# Reshaping an antibody interface against O74797

Target, the protein with UniProt accession O74797: MGKFALNLNAELTGVKNLAPKDEESFYYAFKVQCSGCREIHDNAIEISRSETHSIPGSKGEANLIWTCKNCRKTCSFVIEGPFSPYNDSQETKKVLVLECRGCELVEFIPQGEWIANGAESNTLFDEIVLEDDWYDYDENASSEVSITNLEWSISKA

Starting antibody Fv, with heavy (HC) and light (LC) chains each numbered sequentially: VH: QLQLQESGPGLVKPSETLTLTCTVSGGSISSSSYYWVWIRQPPGKGLEWIGSIYYSGRTYYNPSLKSRVTVSVDTSKNQFSLKLNSVAATDTALYYCARHVGYQYTGESYFDYWGQGTLVTVSS VL: QSALTQPASVSGSPGQSITISCTGTSSDVGRYNYVSWYQQHPGKAPELMIYDVSNRPSGVSDRFSGSKSGNTASLTISGLQAEDEADYYCSSYAGSYTWVFGGGTKLTVL

Computed backbone of the complex, before any changes:
Amino acid sequence: MGKFALNLNAELTGVKNLAPKDEESFYYAFKVQCSGCREIHDNAIEISRSETHSIPGSKGEANLIWTCKNCRKTCSFVIEGPFSPYNDSQETKKVLVLECRGCELVEFIPQGEWIANGAESNTLFDEIVLEDDWYDYDENASSEVSITNLEWSISKA
Amino acid sequence: QLQLQESGPGLVKPSETLTLTCTVSGGSISSSSYYWVWIRQPPGKGLEWIGSIYYSGRTYYNPSLKSRVTVSVDTSKNQFSLKLNSVAATDTALYYCARHVGYQYTGESYFDYWGQGTLVTVSS
Amino acid sequence: QSALTQPASVSGSPGQSITISCTGTSSDVGRYNYVSWYQQHPGKAPELMIYDVSNRPSGVSDRFSGSKSGNTASLTISGLQAEDEADYYCSSYAGSYTWVFGGGTKLTVL
């Protein structure tokens, strides 16, 4: 019932296929709001497709089971597919879908390492950090590359 | 109540493999709420997290040690183990096993039960 | 490699208050509110004193309190007693189910 889309708009210069490094085991960080008590928690939760946890009192599984510290309501989070590599510079695109029960996603935090390729050279960049603008040099293309003006947004799907 | 006890050799030669076992009593290692953890303390120095294991076998390792460390669990014996390959003098330490309360079920995070520790000396 | 920085030693007199600092980075202490503090008496295993920055587990004296600002967490012990003489360690979550510890602080009660 609570499906959320993560959207990205970024300016790509000289790179393509922006995605998390080792996507299946990547930990996506979100700030959340409990649907029961409406508390917005200071600690971001971390969700990975590589994590499988049994939902208490159910045969279902989730990528994360998390309990609200304020009201003790249990939340579950399921990633519904891999991150879609981002290519459409300066266009807003849906890159990830999550199903959330008991909590709502309110903010994405782009921690961790990201990967991209040189747009024409296919030079591998696999230590990209996106918490600020990223700049580098593509030796095989003899040109500067960048990922700038990142705008992450969350919408109901 | 819940108790953890480390066991293994006190002396290991350089380049060999250190193997330690932690026996859990007074509670079950097969719990969805906890992670089982190895932490070490070199003489006169601070604590260092080595790695953790969930009862299903899922492991997490300190990046600085990941290439040399293996943590495993044997739920039928209520035990979990540490294997550290290619040891050197810098691996001399007091080794603890501990239980971690994972935030994914409680919203809290801490190491609540510790073993007594076992000293491992790496010397020829 | 990412040890949290603590002072090597702190001292105080009985009845005074002292504070032990734990400085990390924007990737651990500055990012997460999963900081905990452990007391270790000689020859004993560490014992939990504070978790999630400022929470006391049941049975821990209210003389112990924790706080955080930016990349630095603090443990404050008020009304110092002789039994508080011990080593104190901080710990922080560092993302992706990894943990870092501080180098420890020896508290001496004069």

All structures and binding outcomes below were predicted by computer, not measured.

## Step 1: HC 105 and 108

Tryptophan in place of HC Tyr105 and lysine in place of HC Glu108, both in CDR-H3, were probably disfavored by the calculation. Neither this variant nor the start could be placed reliably on the target, so contacts offered no explanation. The start remained the running best.

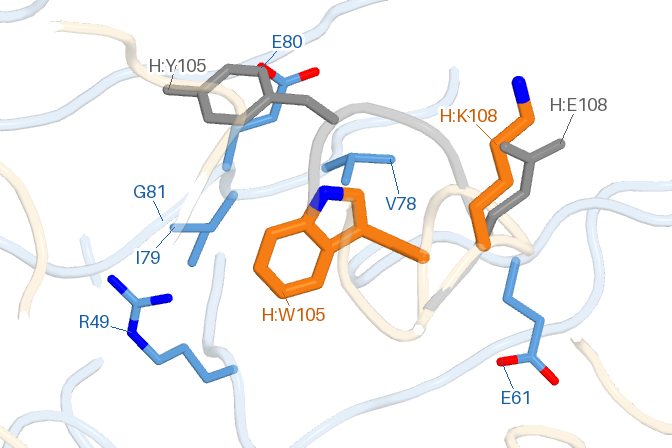
HC Trp105 and Lys108 (orange), with the old side chains (gray) overlaid on the new pose, and target Arg49, Glu61 and Val78 through Gly81 (blue). Only one of the repeated predictions is pictured each time, with dashes for its possible hydrogen bonds; some don't hold up in repeat predictions, and the text doesn't count them.

## Step 2: CDR-H3 and CDR-L3

Phenylalanine in place of HC Tyr105, arginine in place of LC Ser96 and asparagine in place of LC Thr98 brought a large predicted gain and became the running best. A credible pose emerged, with a backbone hydrogen bond between HC Phe105 and target Thr67. LC Arg96 lay against target Tyr27 and formed a backbone hydrogen bond with Glu46, while LC Asn98 made no lasting contact. Arginine suits aromatic neighbors, but the substitutions' individual contributions were unresolved.

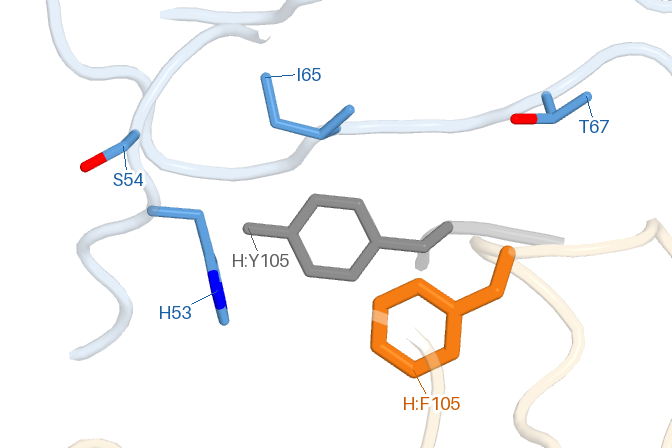
Phenylalanine in place of HC Tyr105, with target His53, Ser54, Ile65 and Thr67.

## Step 3: HC 103 and CDR-L1

Methionine in place of HC Tyr103, with asparagine, serine and isoleucine in place of LC Arg31, Asn33 and Tyr34, left predicted binding about level and was not kept. LC 31 lost its salt bridge to target Glu131, and LC 33 and 34 lost their hold on target Asp42 and Asn43. New hydrogen bonds, including LC Asn31 to target Ala44 and HC Gln104 to target His53, may have compensated.

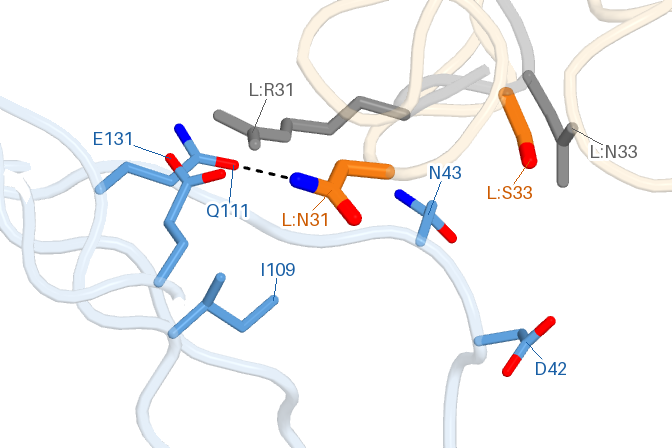
Asparagine and serine in place of LC Arg31 and Asn33, with target Asp42, Asn43, Gln111 and Glu131.

## Step 4: HC 58 and 106

Isoleucine in place of HC Arg58 and glutamate in place of HC Thr106 produced a large predicted loss. No reliable pose survived. The arginine had hydrogen-bonded to target Tyr27 and Ser50 and paired with Glu51, which isoleucine's hydrocarbon side chain cannot do. The threonine had made a backbone hydrogen bond with target Arg72, so either substitution could have been responsible.

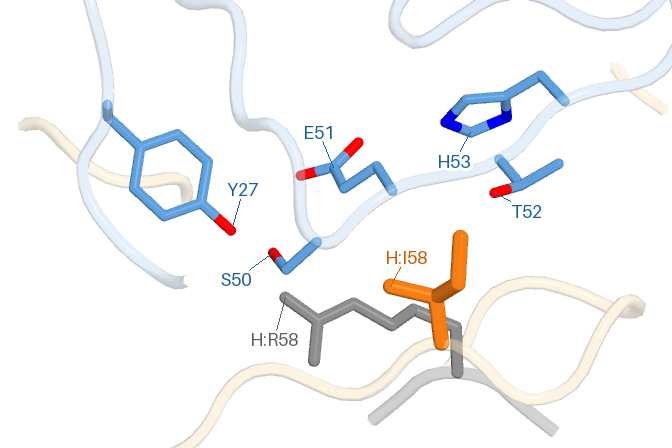
Isoleucine in place of HC Arg58, with target Tyr27, Ser50 and Glu51.

## Step 5: HC 105, LC 96 and 98

Tryptophan in place of HC Phe105, with serine and threonine in place of LC Arg96 and Asn98, was strongly disfavored by the calculation. Backbone hydrogen bonds from HC 105 and 106 to target Thr67 and Arg72 vanished, although LC Ser96 still reached target Tyr27 and Glu46. The bulkier ring may have displaced CDR-H3, but removing arginine could also have mattered.

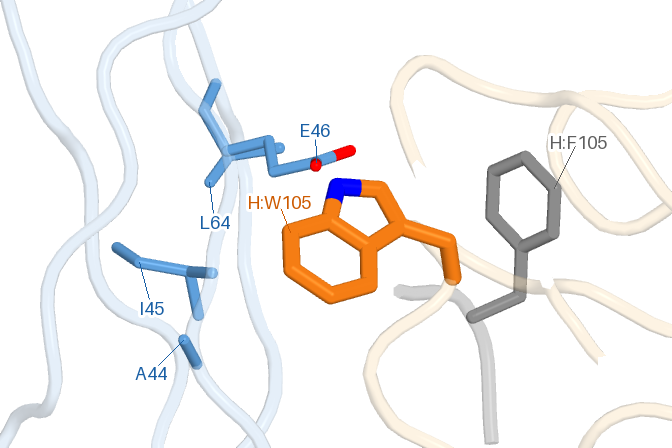
Tryptophan in place of HC Phe105, the old binder overlaid on the new pose, with target Ala44, Ile45, Glu46 and Leu64.

## Step 6: HC 105, LC 55 and 98

Tyrosine in place of HC Phe105, with aspartate and threonine in place of LC Asn55 and Asn98, was predicted to weaken binding slightly. The tyrosine kept the bond to target Thr67 and added packing against Ile65, while LC Asp55 and Asp52 formed salt bridges with target Lys69. These added contacts did not explain the loss.

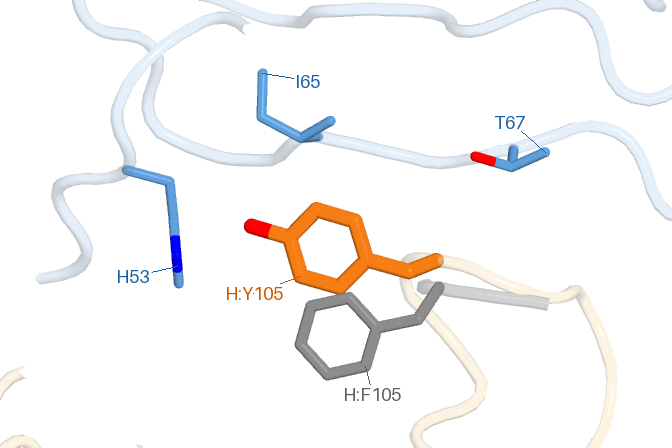
Tyrosine in place of HC Phe105, with target His53, Ile65 and Thr67.

## Step 7: CDR-H3 and the LC loops

This step put tyrosine and tryptophan in place of HC His100 and Tyr103, lysines in place of LC Ser27 and Arg56, and threonine in place of LC Asn98. The predicted gain was large, and all were carried forward. Where HC Tyr103 had only grazed the surface, tryptophan settled against target Ile45, Glu46, Leu64 and Trp66. Its broader ring plausibly covered this largely hydrophobic patch of strands better. The other substitutions made no persistent contact, though they may have helped indirectly.

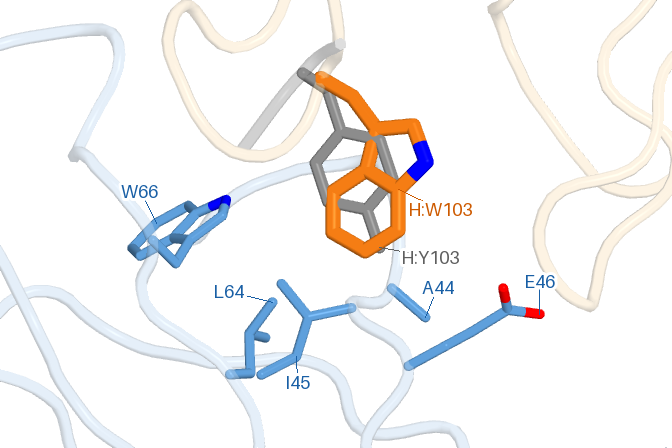
Tryptophan in place of HC Tyr103, with target Ile45, Glu46, Leu64 and Trp66.

## Step 8: HC 58 and 108, LC 96 and 97

Asparagine and aspartate in place of HC Arg58 and Glu108, with isoleucine and tryptophan in place of LC Arg96 and Tyr97, gave a predicted loss. HC 58 let go of target Tyr27, Ser50 and Glu51, and LC 97 also lost touch with that glutamate. This apparently outweighed additions such as the salt bridge from HC Asp108 to target Lys69.

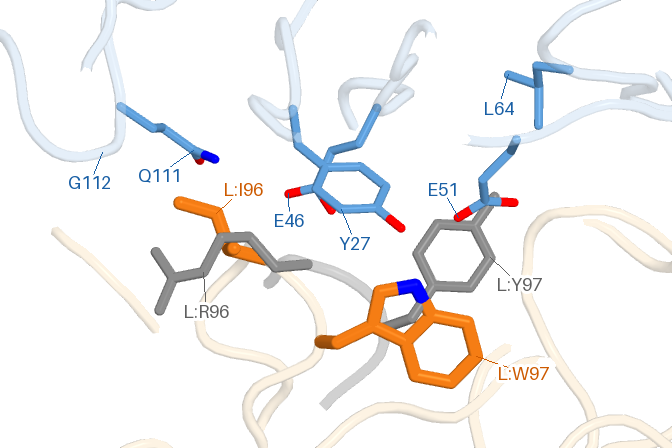
Isoleucine and tryptophan in place of LC Arg96 and Tyr97, with target Tyr27, Glu46, Glu51 and Gln111.

## Step 9: HC 105 and 108, LC 31 and 95

With tyrosine and alanine in place of HC Phe105 and Glu108, and tyrosine and lysine in place of LC Arg31 and Gly95, predicted binding weakened sharply. LC 31 traded its bonds to target Gln111 and Glu131 for contact with Ile109. LC Lys95 reached target Gln111, but HC Trp103 slipped off target Glu46 and Leu64. Losing a charge pair, or crowding a former glycine site, may have unsettled the interface.

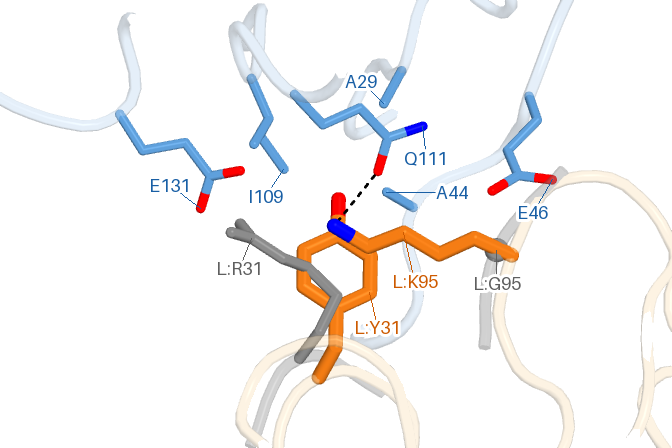
Tyrosine and lysine in place of LC Arg31 and Gly95, with target Glu46, Ile109, Gln111 and Glu131.

## Step 10: HC 54 and 108, LC 96

Tryptophan and aspartate in place of HC Tyr54 and Glu108, plus lysine in place of LC Arg96, were disfavored by the calculation. Lysine preserved the arginine's contacts, but HC 54 no longer rested on target His53, and HC Arg58 lost its hydrogen bonds to target Tyr27 and Ser50. A disturbed CDR-H2 was one plausible cause.

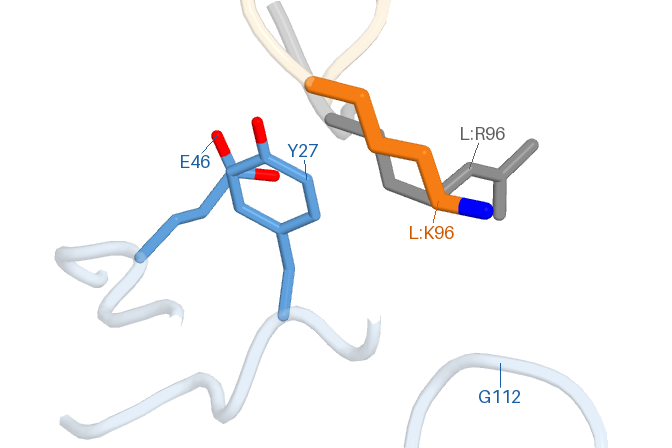
Lysine in place of LC Arg96, with target Tyr27, Glu46 and Gly112.

## Step 11: HC 101 and 108, LC 55 and 94

Isoleucine and aspartate in place of HC Val101 and Glu108, with glutamate and threonine in place of LC Asn55 and Ala94, yielded a slight predicted gain and a new running best. HC Glu108 had merely brushed target Lys69, whereas the shorter aspartate formed a salt bridge. The other new residues had no stable target contact. The bridge may have helped, though the same aspartate had not formed it in step 10.

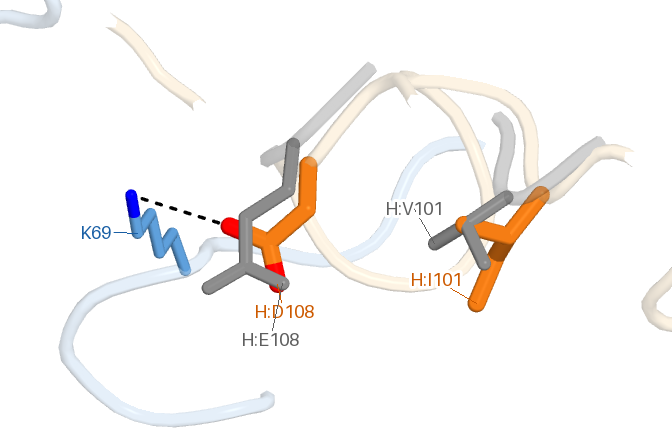
Aspartate and isoleucine in place of HC Glu108 and Val101, with target Lys69.

## Step 12: LC 98

Asparagine in place of LC Thr98 was essentially neutral in the calculation, so threonine stayed. Neither residue engaged the target consistently. Contacts gained elsewhere, including a salt bridge from LC Lys27 to target Glu131, brought no evident benefit.

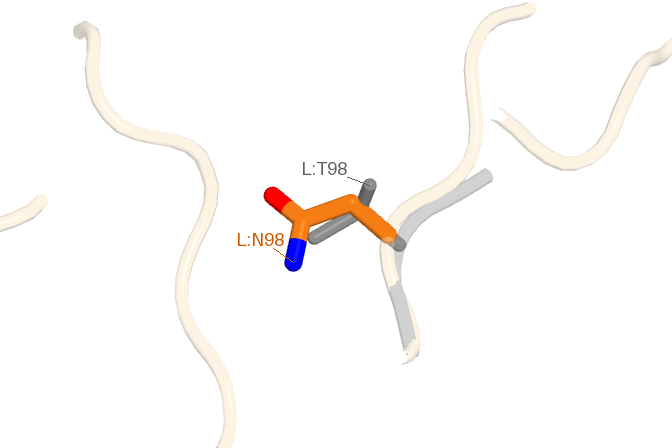
Asparagine in place of LC Thr98, with no target residue near enough to draw.

## Step 13: HC 104 and 106, LC 32

Methionine and tyrosine in place of HC Gln104 and Thr106, with threonine in place of LC Tyr32, led to a large predicted loss. The pose became uncertain. Previously, HC Gln104 had leaned on target Trp66 and paired backbones with Thr67, HC Thr106 had bonded to target Arg72, and LC Tyr32 had hydrogen-bonded to target Glu46 and Gln111. Threonine may have been too short to replace that tyrosine, but no substitution was tested alone.

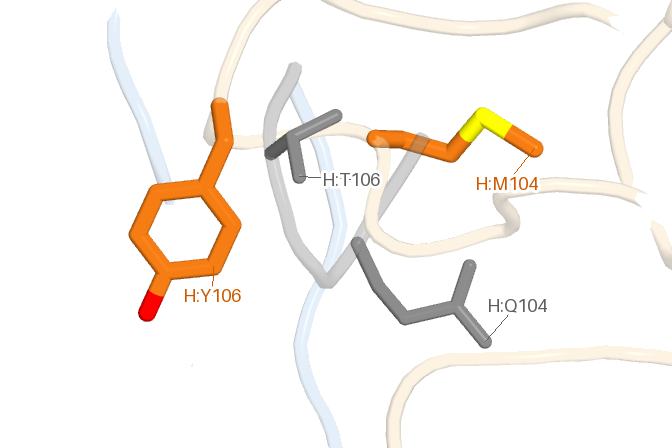
Methionine and tyrosine in place of HC Gln104 and Thr106, the old binder overlaid on the new pose, with no target residue in range.

## Step 14: HC 101 and LC 98

Leucine in place of HC Ile101 and asparagine in place of LC Thr98 made little difference to predicted binding and were not adopted. Neither position held the target before or after. Hydrogen bonds from HC Thr106 to target Arg72 and LC Tyr32 to target Glu46 disappeared without a clear net cost.

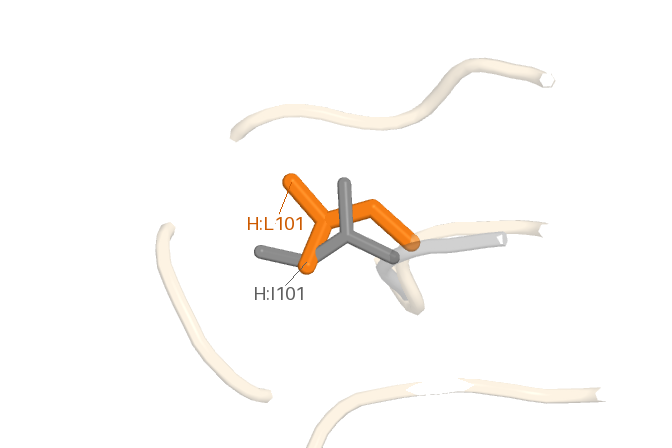
Leucine in place of HC Ile101, with no target residue nearby.

## Step 15: HC 101

On its own, leucine in place of HC Ile101 was slightly favored by the calculation and joined the running best. Like isoleucine, it made no sustained target contact, but HC Gln104 regained packing against target Leu64. A subtle loop adjustment was possible, although that packing had also appeared in the neutral steps 12 and 14.

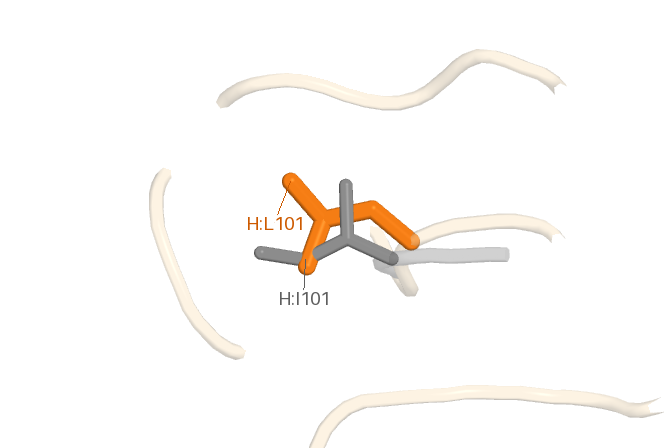
Leucine in place of HC Ile101, with no target residue close enough to show.

## Step 16: HC 103

Methionine in place of HC Trp103 was predicted to weaken binding. Packing across target Ile45, Glu46, Leu64 and Trp66 shrank to a glancing contact with Trp66. This isolated substitution suggested that a flexible hydrophobic chain could not replace a broad, rigid ring here. Methionine had replaced only a loosely engaged tyrosine in the neutral step 3.

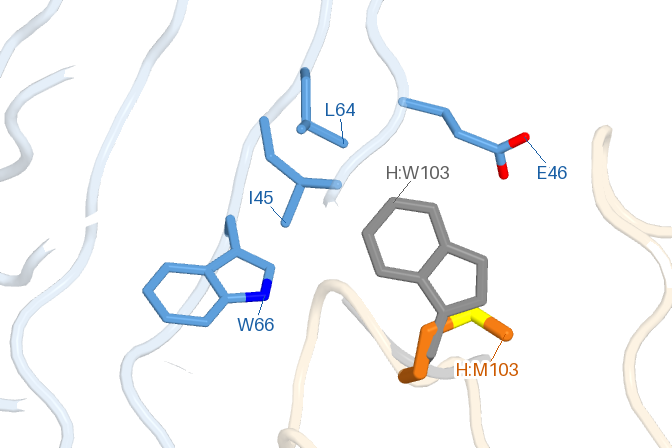
Methionine in place of HC Trp103, with target Ile45, Glu46, Leu64 and Trp66.

## Step 17: HC 101, LC 55 and 98

Isoleucine in place of HC Leu101 and asparagines in place of LC Glu55 and Thr98 left predicted binding roughly unchanged, and the running best stood. LC Asn55 now skimmed target Lys69. Otherwise these positions stayed off the target, consistent with their small effect.

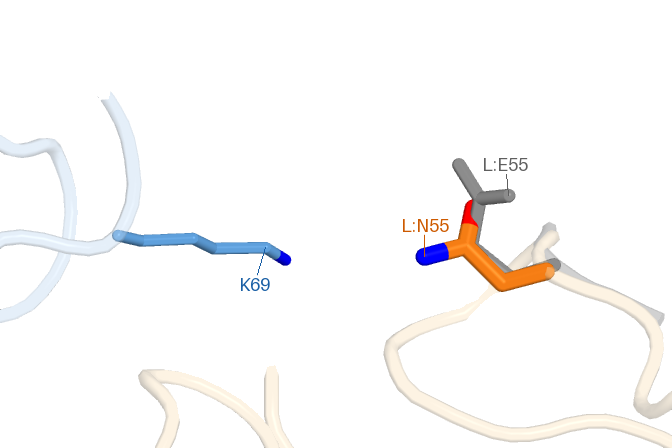
Asparagine in place of LC Glu55, with target Lys69.

## What this target wants from a binder

The overall best came from step 15, a large predicted gain over the start: VH: QLQLQESGPGLVKPSETLTLTCTVSGGSISSSSYYWVWIRQPPGKGLEWIGSIYYSGRTYYNPSLKSRVTVSVDTSKNQFSLKLNSVAATDTALYYCARYLGWQFTGDSYFDYWGQGTLVTVSS VL: QSALTQPASVSGSPGQSITISCTGTSKDVGRYNYVSWYQQHPGKAPELMIYDVSEKPSGVSDRFSGSKSGNTASLTISGLQAEDEADYYCSSYTGRYTWVFGGGTKLTVL

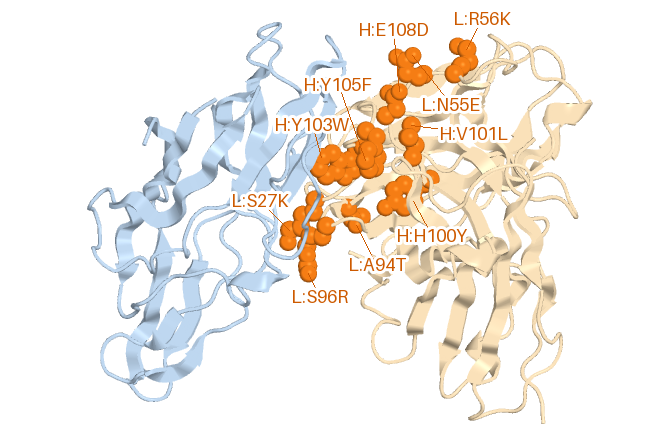
The final complex, with the target pale blue, the binder pale orange and side chains differing from the start as orange spheres.

The predictions favored a large aromatic side chain, tryptophan, at HC 103 over target Ile45, Glu46, Leu64 and Trp66. Beside it, HC Gln104, Phe105 and Thr106 supplied backbone hydrogen bonds with target Thr67 and Arg72.

Around that core, favored designs matched charges: HC Arg58 with target Glu51, LC Arg31 with target Glu131, and HC Asp108 and LC Asp52 with target Lys69. Tyrosines added hydrogen bonds, from HC 60 to target Glu51 and from LC 32 and 93 to target Glu46, while LC Arg96 and Tyr97 covered target Tyr27.

The calculation argued most directly against exchanging HC Trp103 for methionine. With less certainty, since substitutions came in groups, it disfavored removing HC Arg58, placing tryptophan at HC 54 or 105, enlarging LC Gly95, and replacing HC Gln104, HC Thr106, LC Tyr32 or LC Arg96.